The target is a carrier domain-containing protein from Actinomycetes.

Target sequence: MSAPVASAAAVTVADRVRVALRLQFGALVDPVGADDLLSDALGDRYDSLAALECVCRIESTFGIEVDFVEHDIRHHFSTLRLIAEFVAERLEDLAVLGGATDS

Starting nanobody, numbered sequentially along the chain: QVQLVESGGGLVQAGGSLRLSCAASGFTVSDSYMYWYRQAPGKEREWVAAIKPRTGSTEYADSVKGRFTISRDNAKNTVYLQMNSLKPEDTAVYYCYVPGKRGYWGQGTQVTVSA

Predicted structure:
């Protein structure tokens, strides 16, 4: 969901995150609500290795780089909503100042 | 040991109703995410409905929203799927699933909806 005034865009970051996780987990991610803990909703399929694979998949899908030193990945990748918010922030960071060189 | 046993499937005409049951043993259904999935011949297994452990809140796939209702009876340790306004595309084997410590699938119950 964008800022309070802006209406929803055609395909949100949240929608794209769900599609990306569906590539990893298939139909098992379909029942997962935005605020469900992935470790609870997916059970042992969302172990530490699966979470790392999820990070890699999100990096590839969105063209971002996740900095494990700067960010608490366990927190940011604990729910679909938090992943989407993390991704949206990273995309804003990439876009903000490409403007100085990107006409 | 965790076991899930589905029942209540059968042959029904389009527009009809069926109620599926998933009897659980080895765990308490109200403490777990409980899911219904279905699989039609030649297709991938798809999610149908979910009921959450703490709130008991429910979610549905768009294809069944408004027609299907998931519920649970804690005294019987059983989850139900009430299926109304059935369509031929609802024809599938229906599975109950619990993710817990190990994911467990029931054996499935066949639902066939004739035109």
């Amino acid at each position: 969901m964008s800022a309070p005034v802006a209406s929803a865009a055609a395909v949100t970051v949240a929608d794209r995150v769900r599609v990306a996780l569906r590539l990893q987990f298939g139909a098992l991610v379909d029942p997962v609500g935005a605020d469900d803990l992935l470790s609870d909703a997916l059970g042992d399929r969302y172990d530490s290795l699966a979470a790392l694979e999820c990070v890699c998949r999100i990096e590839s899908t969105f063209g971002i780089e996740v900095d494990f030193v700067e960010h608490d990945i366990r927190h940011h990748f604990s729910t679909l909503r938090l992943i989407a918010e993390f991704v949206a922030e990273r995309l804003e960071d990439l876009a903000v100042l490409g403007g100085a060189t990107d006409s | 040991q965790v076991q899930l046993v589905e029942s209540g499937g059968g042959l029904v005409q389009a527009g009809g109703s069926l109620r599926l049951s998933c009897a659980a043993s080895g765990f308490t259904v109200s403490d777990s995410y409980m899911y219904w999935y279905r699989q039609a011949p030649g297709k991938e297994r798809e999610w149908v409905a979910a009921i959450k452990p703490r709130t008991g809140s429910t979610e549905y796939a768009d294809s069944v929203k408004g027609r299907f209702t998931i519920s649970r009876d804690n005294a019987k340790n059983t989850v139900y799927l009430q299926m109304n306004s059935l369509k031929p595309e609802d024809t599938a084997v229906y599975y109950c699933y619990v993710p817990g410590k190990r994911g467990y699938w029931g054996q499935g119950t066949q639902v066939t909806v004739s035109a």

All structures and changes in binding described here come from a computational model that evaluates predicted interfaces, and none is measured.

## Y97I in CDR3

The binder's Tyr97 rests against the target's Leu28 and hydrogen-bonds to its Arg45. With Y97I, predicted affinity falls, and the model cannot place the variant reliably on the target. Isoleucine is hydrophobic but has neither the reach nor the hydroxyl of tyrosine, so both contacts probably suffer.

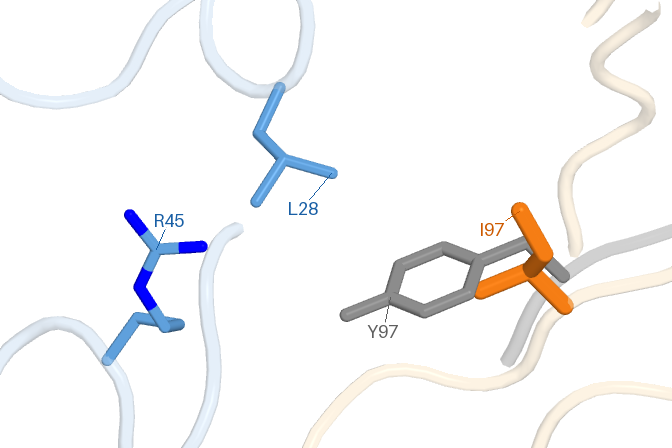
Y97I beside the target's Leu28 and Arg45, with the old side chain in gray, the new one in orange and target residues in blue. Each close-up shows one of several predicted models, with close polar atoms joined by dashes; the text follows the consensus of the predictions, so the two can differ.

## Y33V in CDR1

Tyr33 of the binder lies across the target's Asp36, Asp40 and Ala41, with a hydrogen bond to Asp36. Y33V is computed to be unfavorable and leaves the binding mode uncertain. A short, branched valine is unlikely to cover the surface that the ring spans.

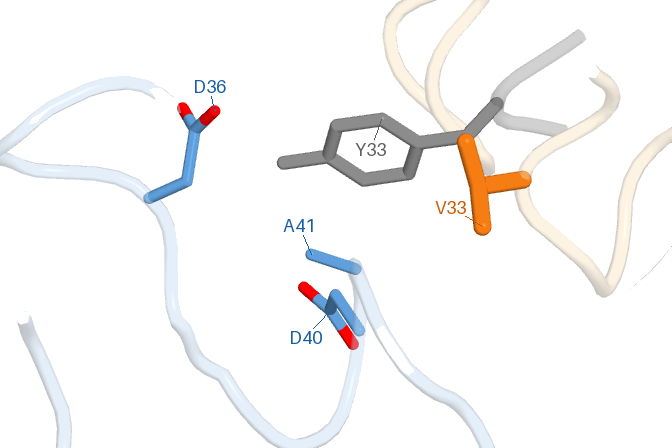
Y33V with the target's Asp36, Asp40 and Ala41.

## A50L in CDR2

The binder's Ala50 only grazes the target's Pro31. Enlarging it through A50L is predicted to weaken binding, and no dependable complex emerges. Leucine may crowd a space that has room for only a small side chain.

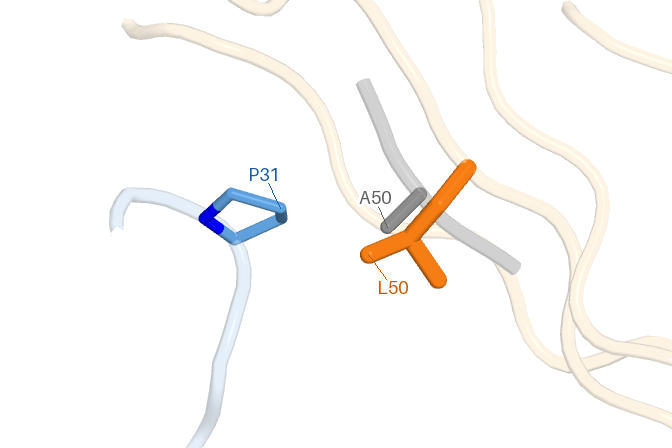
A50L next to the target's Pro31.

## Y35F with R102K

This variant pairs Y35F in CDR1 with R102K in CDR3. The binder's Tyr35 leans on the target's Pro31 and hydrogen-bonds to the backbone of its Ala41, while binder Arg102 just brushes target Asp44. The pair is predicted to be deleterious, with no well-defined docking arrangement. Loss of the tyrosine hydroxyl is a plausible cause, although the two mutations cannot be separated here.

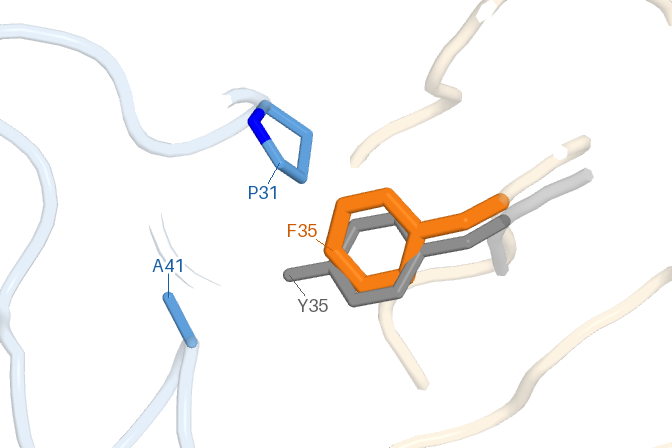
Y35F with the target's Pro31 and Ala41.

## Y35S in CDR1

Y35S changes the binder's Tyr35 alone, removing the ring that meets the target's Pro31 and reaches toward its Ala41. The variant is inferior by the score, and its placement is again doubtful. Serine keeps a hydroxyl, but probably holds it too far from the target backbone and offers little surface to the proline.

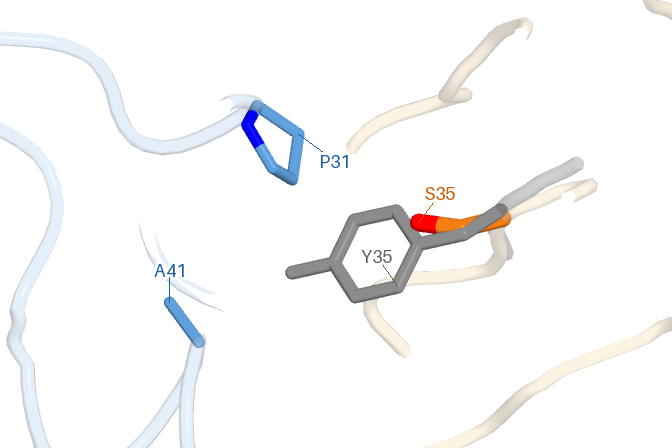
Y35S with the target's Pro31 and Ala41.

## Y33D with P99Y

Y33D replaces the binder ring that covers the target's Asp36, Asp40 and Ala41, and P99Y replaces a CDR3 proline nestled against the target's Ala41 and Leu42. Predicted affinity falls, and the model settles on no trustworthy complex. Either mutation could be responsible: one brings negative charge to an acidic patch, and the other puts a bulky ring in place of a compact, rigid residue.

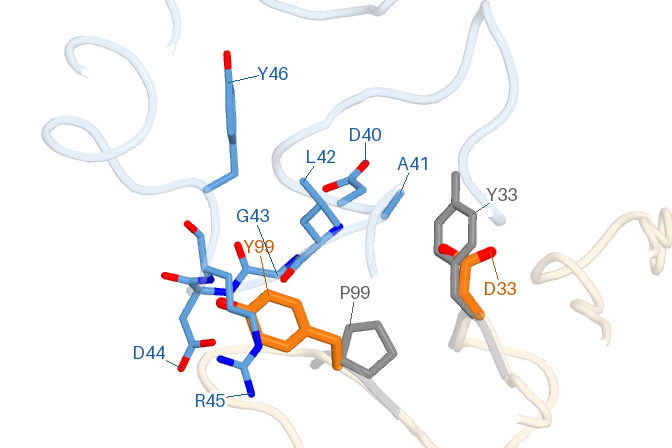
Y33D and P99Y laid onto the parent's pose, with the target stretch from Asp40 to Tyr46.

## Y33F in CDR1

Y33F removes only the hydroxyl through which the binder's Tyr33 bonds to the target's Asp36. The mutation is predicted to strengthen binding, and this variant replaces the starting design as the parent sequence. Phe33 still covers the target's Asp36, Asp40 and Ala41, which suggests that the ring is what matters. The hydrogen bond may not have repaid the cost of stripping water from its polar partners.

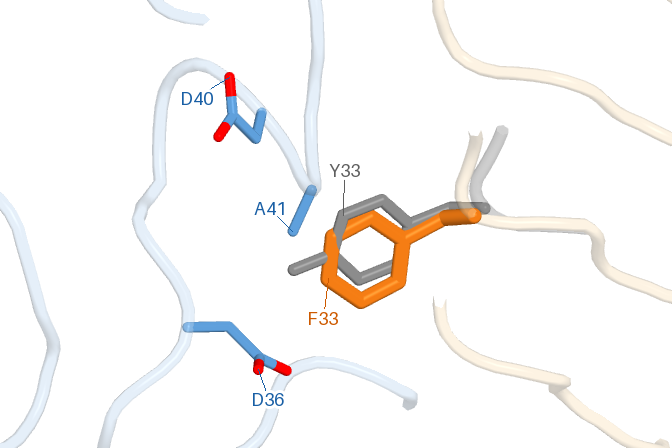
Y33F with the target's Asp36, Asp40 and Ala41.

## R102H in CDR3

In the new parent, the binder's Arg102 uses its backbone to hydrogen-bond to the target's Asp44. R102H is computed to be unfavorable, and His102 makes no lasting contact with the target. A long, positive side chain may suit this largely acidic target loop better than a shorter, mostly neutral histidine.

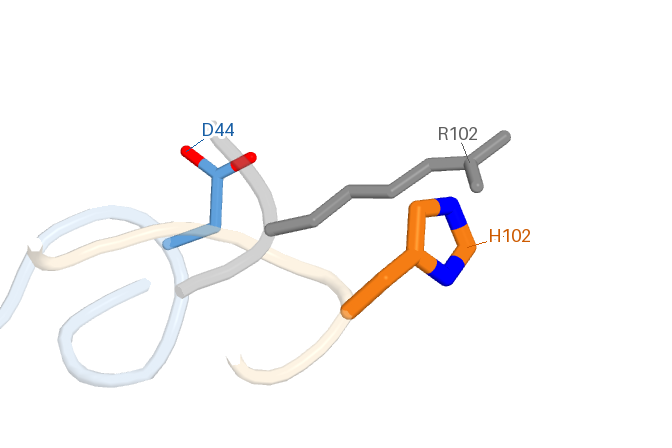
R102H near the target's Asp44.

## K52R with T55D

K52R and T55D both lie in CDR2, where the binder's Lys52 forms a salt bridge with the target's Asp36 and Thr55 has no persistent target partner. Together they are predicted to be beneficial, and both enter the parent sequence. Arg52 keeps the salt bridge, while Asp55 stays out of contact. Arginine's broad guanidinium group may engage the carboxylate better, but neither mutation is tested alone.

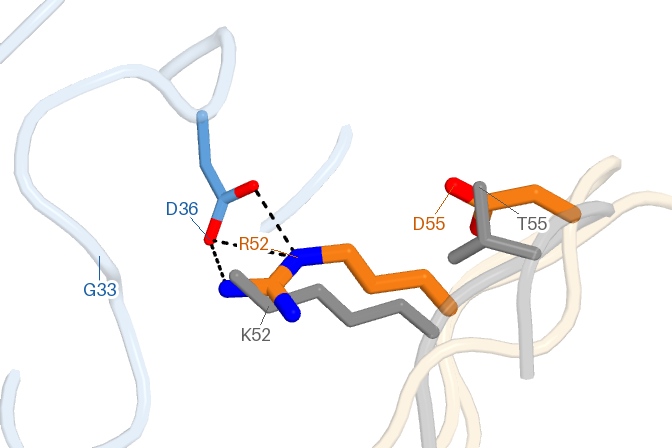
K52R and T55D with the target's Gly33 and Asp36.

## D31T in CDR1

The binder's Asp31 makes no consistent contact with the target. D31T is predicted to be neutral and is not carried forward. Thr31 is likewise unengaged, which probably explains the tolerance. Elsewhere, binder Lys101 comes to rest against target Asp44, without apparent benefit.

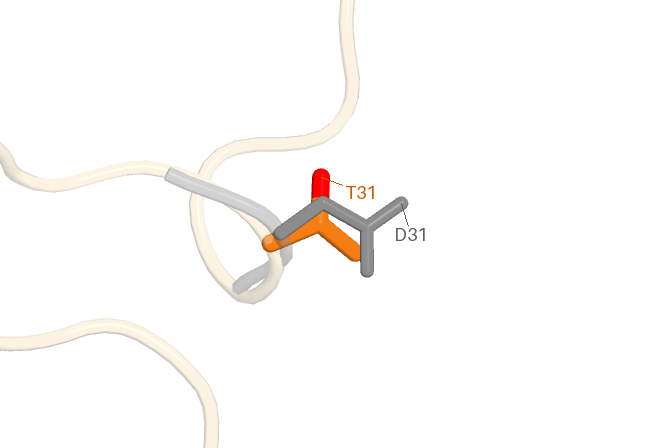
D31T, with no target residue close enough to be drawn.

## G100I in CDR3

The binder's Gly100 shares a main-chain hydrogen bond with the target's Asp44. With G100I, predicted affinity rises, and the mutation joins the parent sequence.

Ile100 itself has no stable contact with the target. Instead, the binder's Lys101 takes over the main-chain bond to Asp44, and the backbone of its Arg102 bonds to the target's Arg45, even though this brings two positive charges close together. Replacing a flexible glycine with a branched residue probably steers the loop into a shape that pairs better with the target.

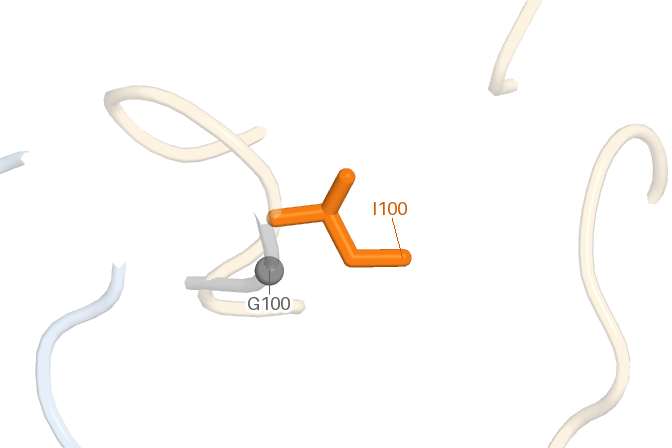
G100I, with no target residue near enough to appear.

## Y97I in the current parent

The binder's Tyr97 now touches the target's Leu28 without bonding to its Arg45. In this setting, Y97I is predicted to weaken binding greatly. Ile97 loses hold of the target, and the binder's framework residues Tyr37 and Trp105 also lose contact with Leu28. The ring therefore seems to support a whole aromatic cluster around that leucine, a role that needs no hydrogen bond to Arg45.

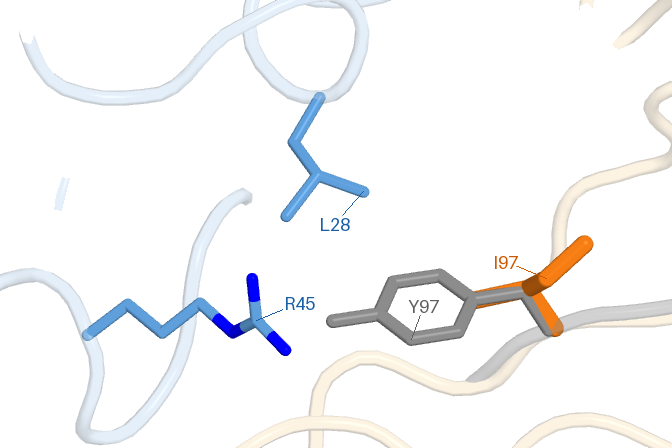
Y97I with the target's Leu28 and Arg45.

## F33L in CDR1

F33L puts an aliphatic side chain in place of the binder ring spanning the target's Asp36, Asp40 and Ala41. Predicted affinity falls sharply. Leu33 retains Asp40 and Ala41 but misses Asp36. In addition, binder Tyr35 loses its bond to the Ala41 backbone, and binder Arg102 no longer rests against target Arg45. Hydrophobicity alone appears insufficient, as the flat ring may also help seat the rest of the interface.

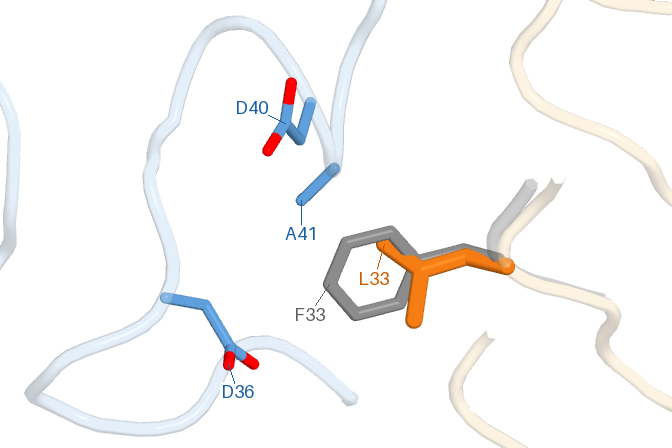
F33L with the target's Asp36, Asp40 and Ala41.

## F33P in CDR1

F33P substitutes proline for the binder's Phe33 over the same three target residues. It is computed to be highly unfavorable. Pro33 makes only a glancing contact with the target's Asp40, and the bond from binder Tyr35 to target Ala41 disappears again. Proline probably covers too little of the patch and may also distort the binder's backbone.

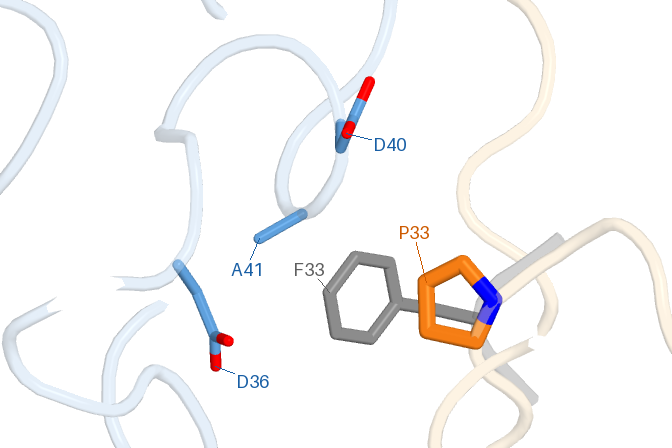
F33P with the target's Asp36, Asp40 and Ala41.

## F33D in CDR1

F33D places aspartate, this time as a single mutation, where the binder's ring meets the target's Asp36, Asp40 and Ala41. The variant is far inferior by the score, and the model finds no convincing way to dock it. Repulsion from the two target carboxylates likely compounds the loss of the ring.

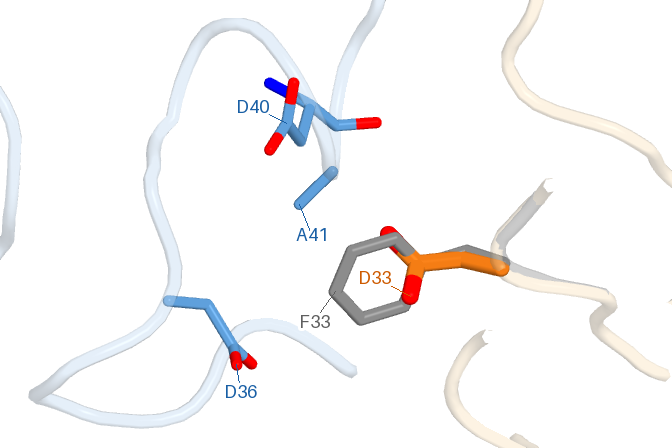
F33D laid onto the parent's pose, with the target's Asp36, Asp40 and Ala41.

## R102K in CDR3

The binder's Arg102 lies against the like-charged Arg45 of the target and bonds to it through its own backbone. R102K is predicted to leave binding about the same, so the parent sequence keeps arginine.

Lys102 preserves the backbone bond and the contact with Arg45. It also touches the target's Asp44, hydrogen-bonds to that residue's backbone and forms a salt bridge with target Asp47. These added contacts do not explain the flat result, though exposed polar interactions often yield little in competition with water.

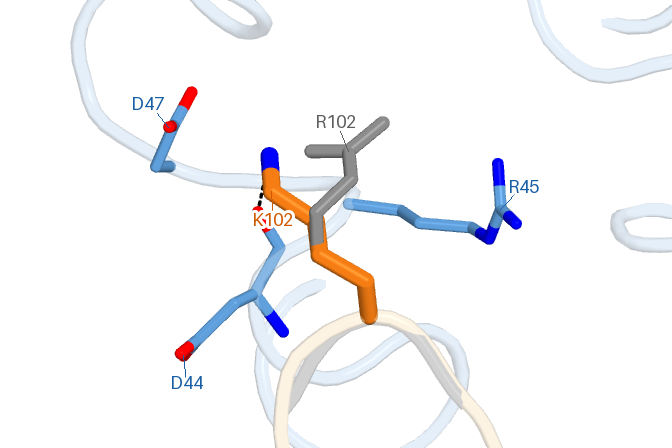
R102K with the target's Asp44, Arg45 and Asp47.

## R52Y in CDR2

R52Y replaces the binder arginine that forms a salt bridge with the target's Asp36. The mutation is predicted to be deleterious. Tyr52 still touches Asp36 and hydrogen-bonds to it, but a neutral hydroxyl appears to be a poorer partner for the carboxylate than a positive charge.

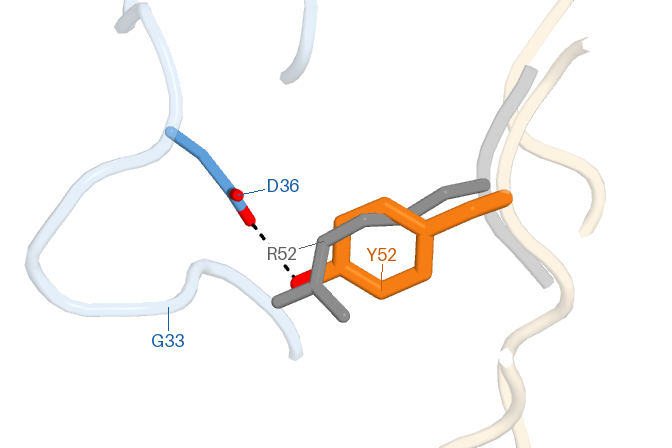
R52Y with the target's Gly33 and Asp36.

## The resulting design and the target's preferences

The best design carries Y33F, K52R, T55D and G100I. It is far superior to the starting nanobody by the score, and its interface is predicted with confidence.

Final sequence: QVQLVESGGGLVQAGGSLRLSCAASGFTVSDSFMYWYRQAPGKEREWVAAIRPRDGSTEYADSVKGRFTISRDNAKNTVYLQMNSLKPEDTAVYYCYVPIKRGYWGQGTQVTVSA

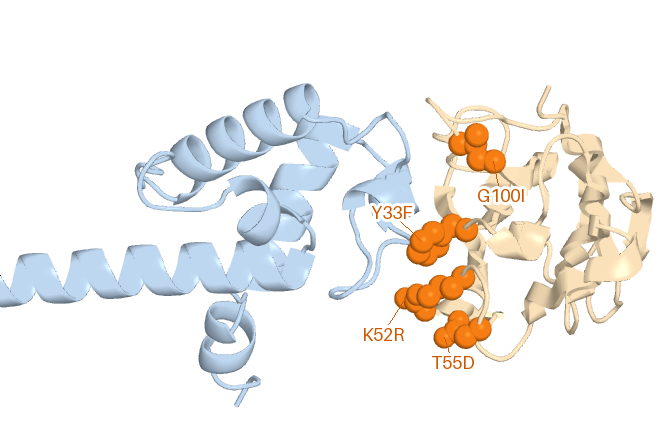
The whole final complex, with the target in pale blue, the binder in pale orange and the side chains that differ from the start as orange spheres.

The predictions favor a binder face rich in aromatic rings. Binder position 33 needs a ring over the target's Asp36, Asp40 and Ala41, preferably phenylalanine. Position 35 favors tyrosine, which can both touch target Pro31 and bond to the backbone of target Ala41. Tyr97 joins the binder's Tyr37 and Trp105 around target Leu28. Binder Trp47, against target Asp30 and Pro31, and binder Pro99, against target Ala41 and Leu42, complete the surface, though neither is varied alone.

Around these rings, the model prefers a positive residue at binder position 52, facing target Asp36, and arginine or lysine at 102. It also favors isoleucine over glycine at 100, apparently to help the CDR3 backbone pair with the target's Asp44 and Arg45. The predictions argue against non-aromatic residues at binder positions 33, 35 and 97, especially negative charge at 33, and against leucine at 50, histidine at 102 or tyrosine at 52.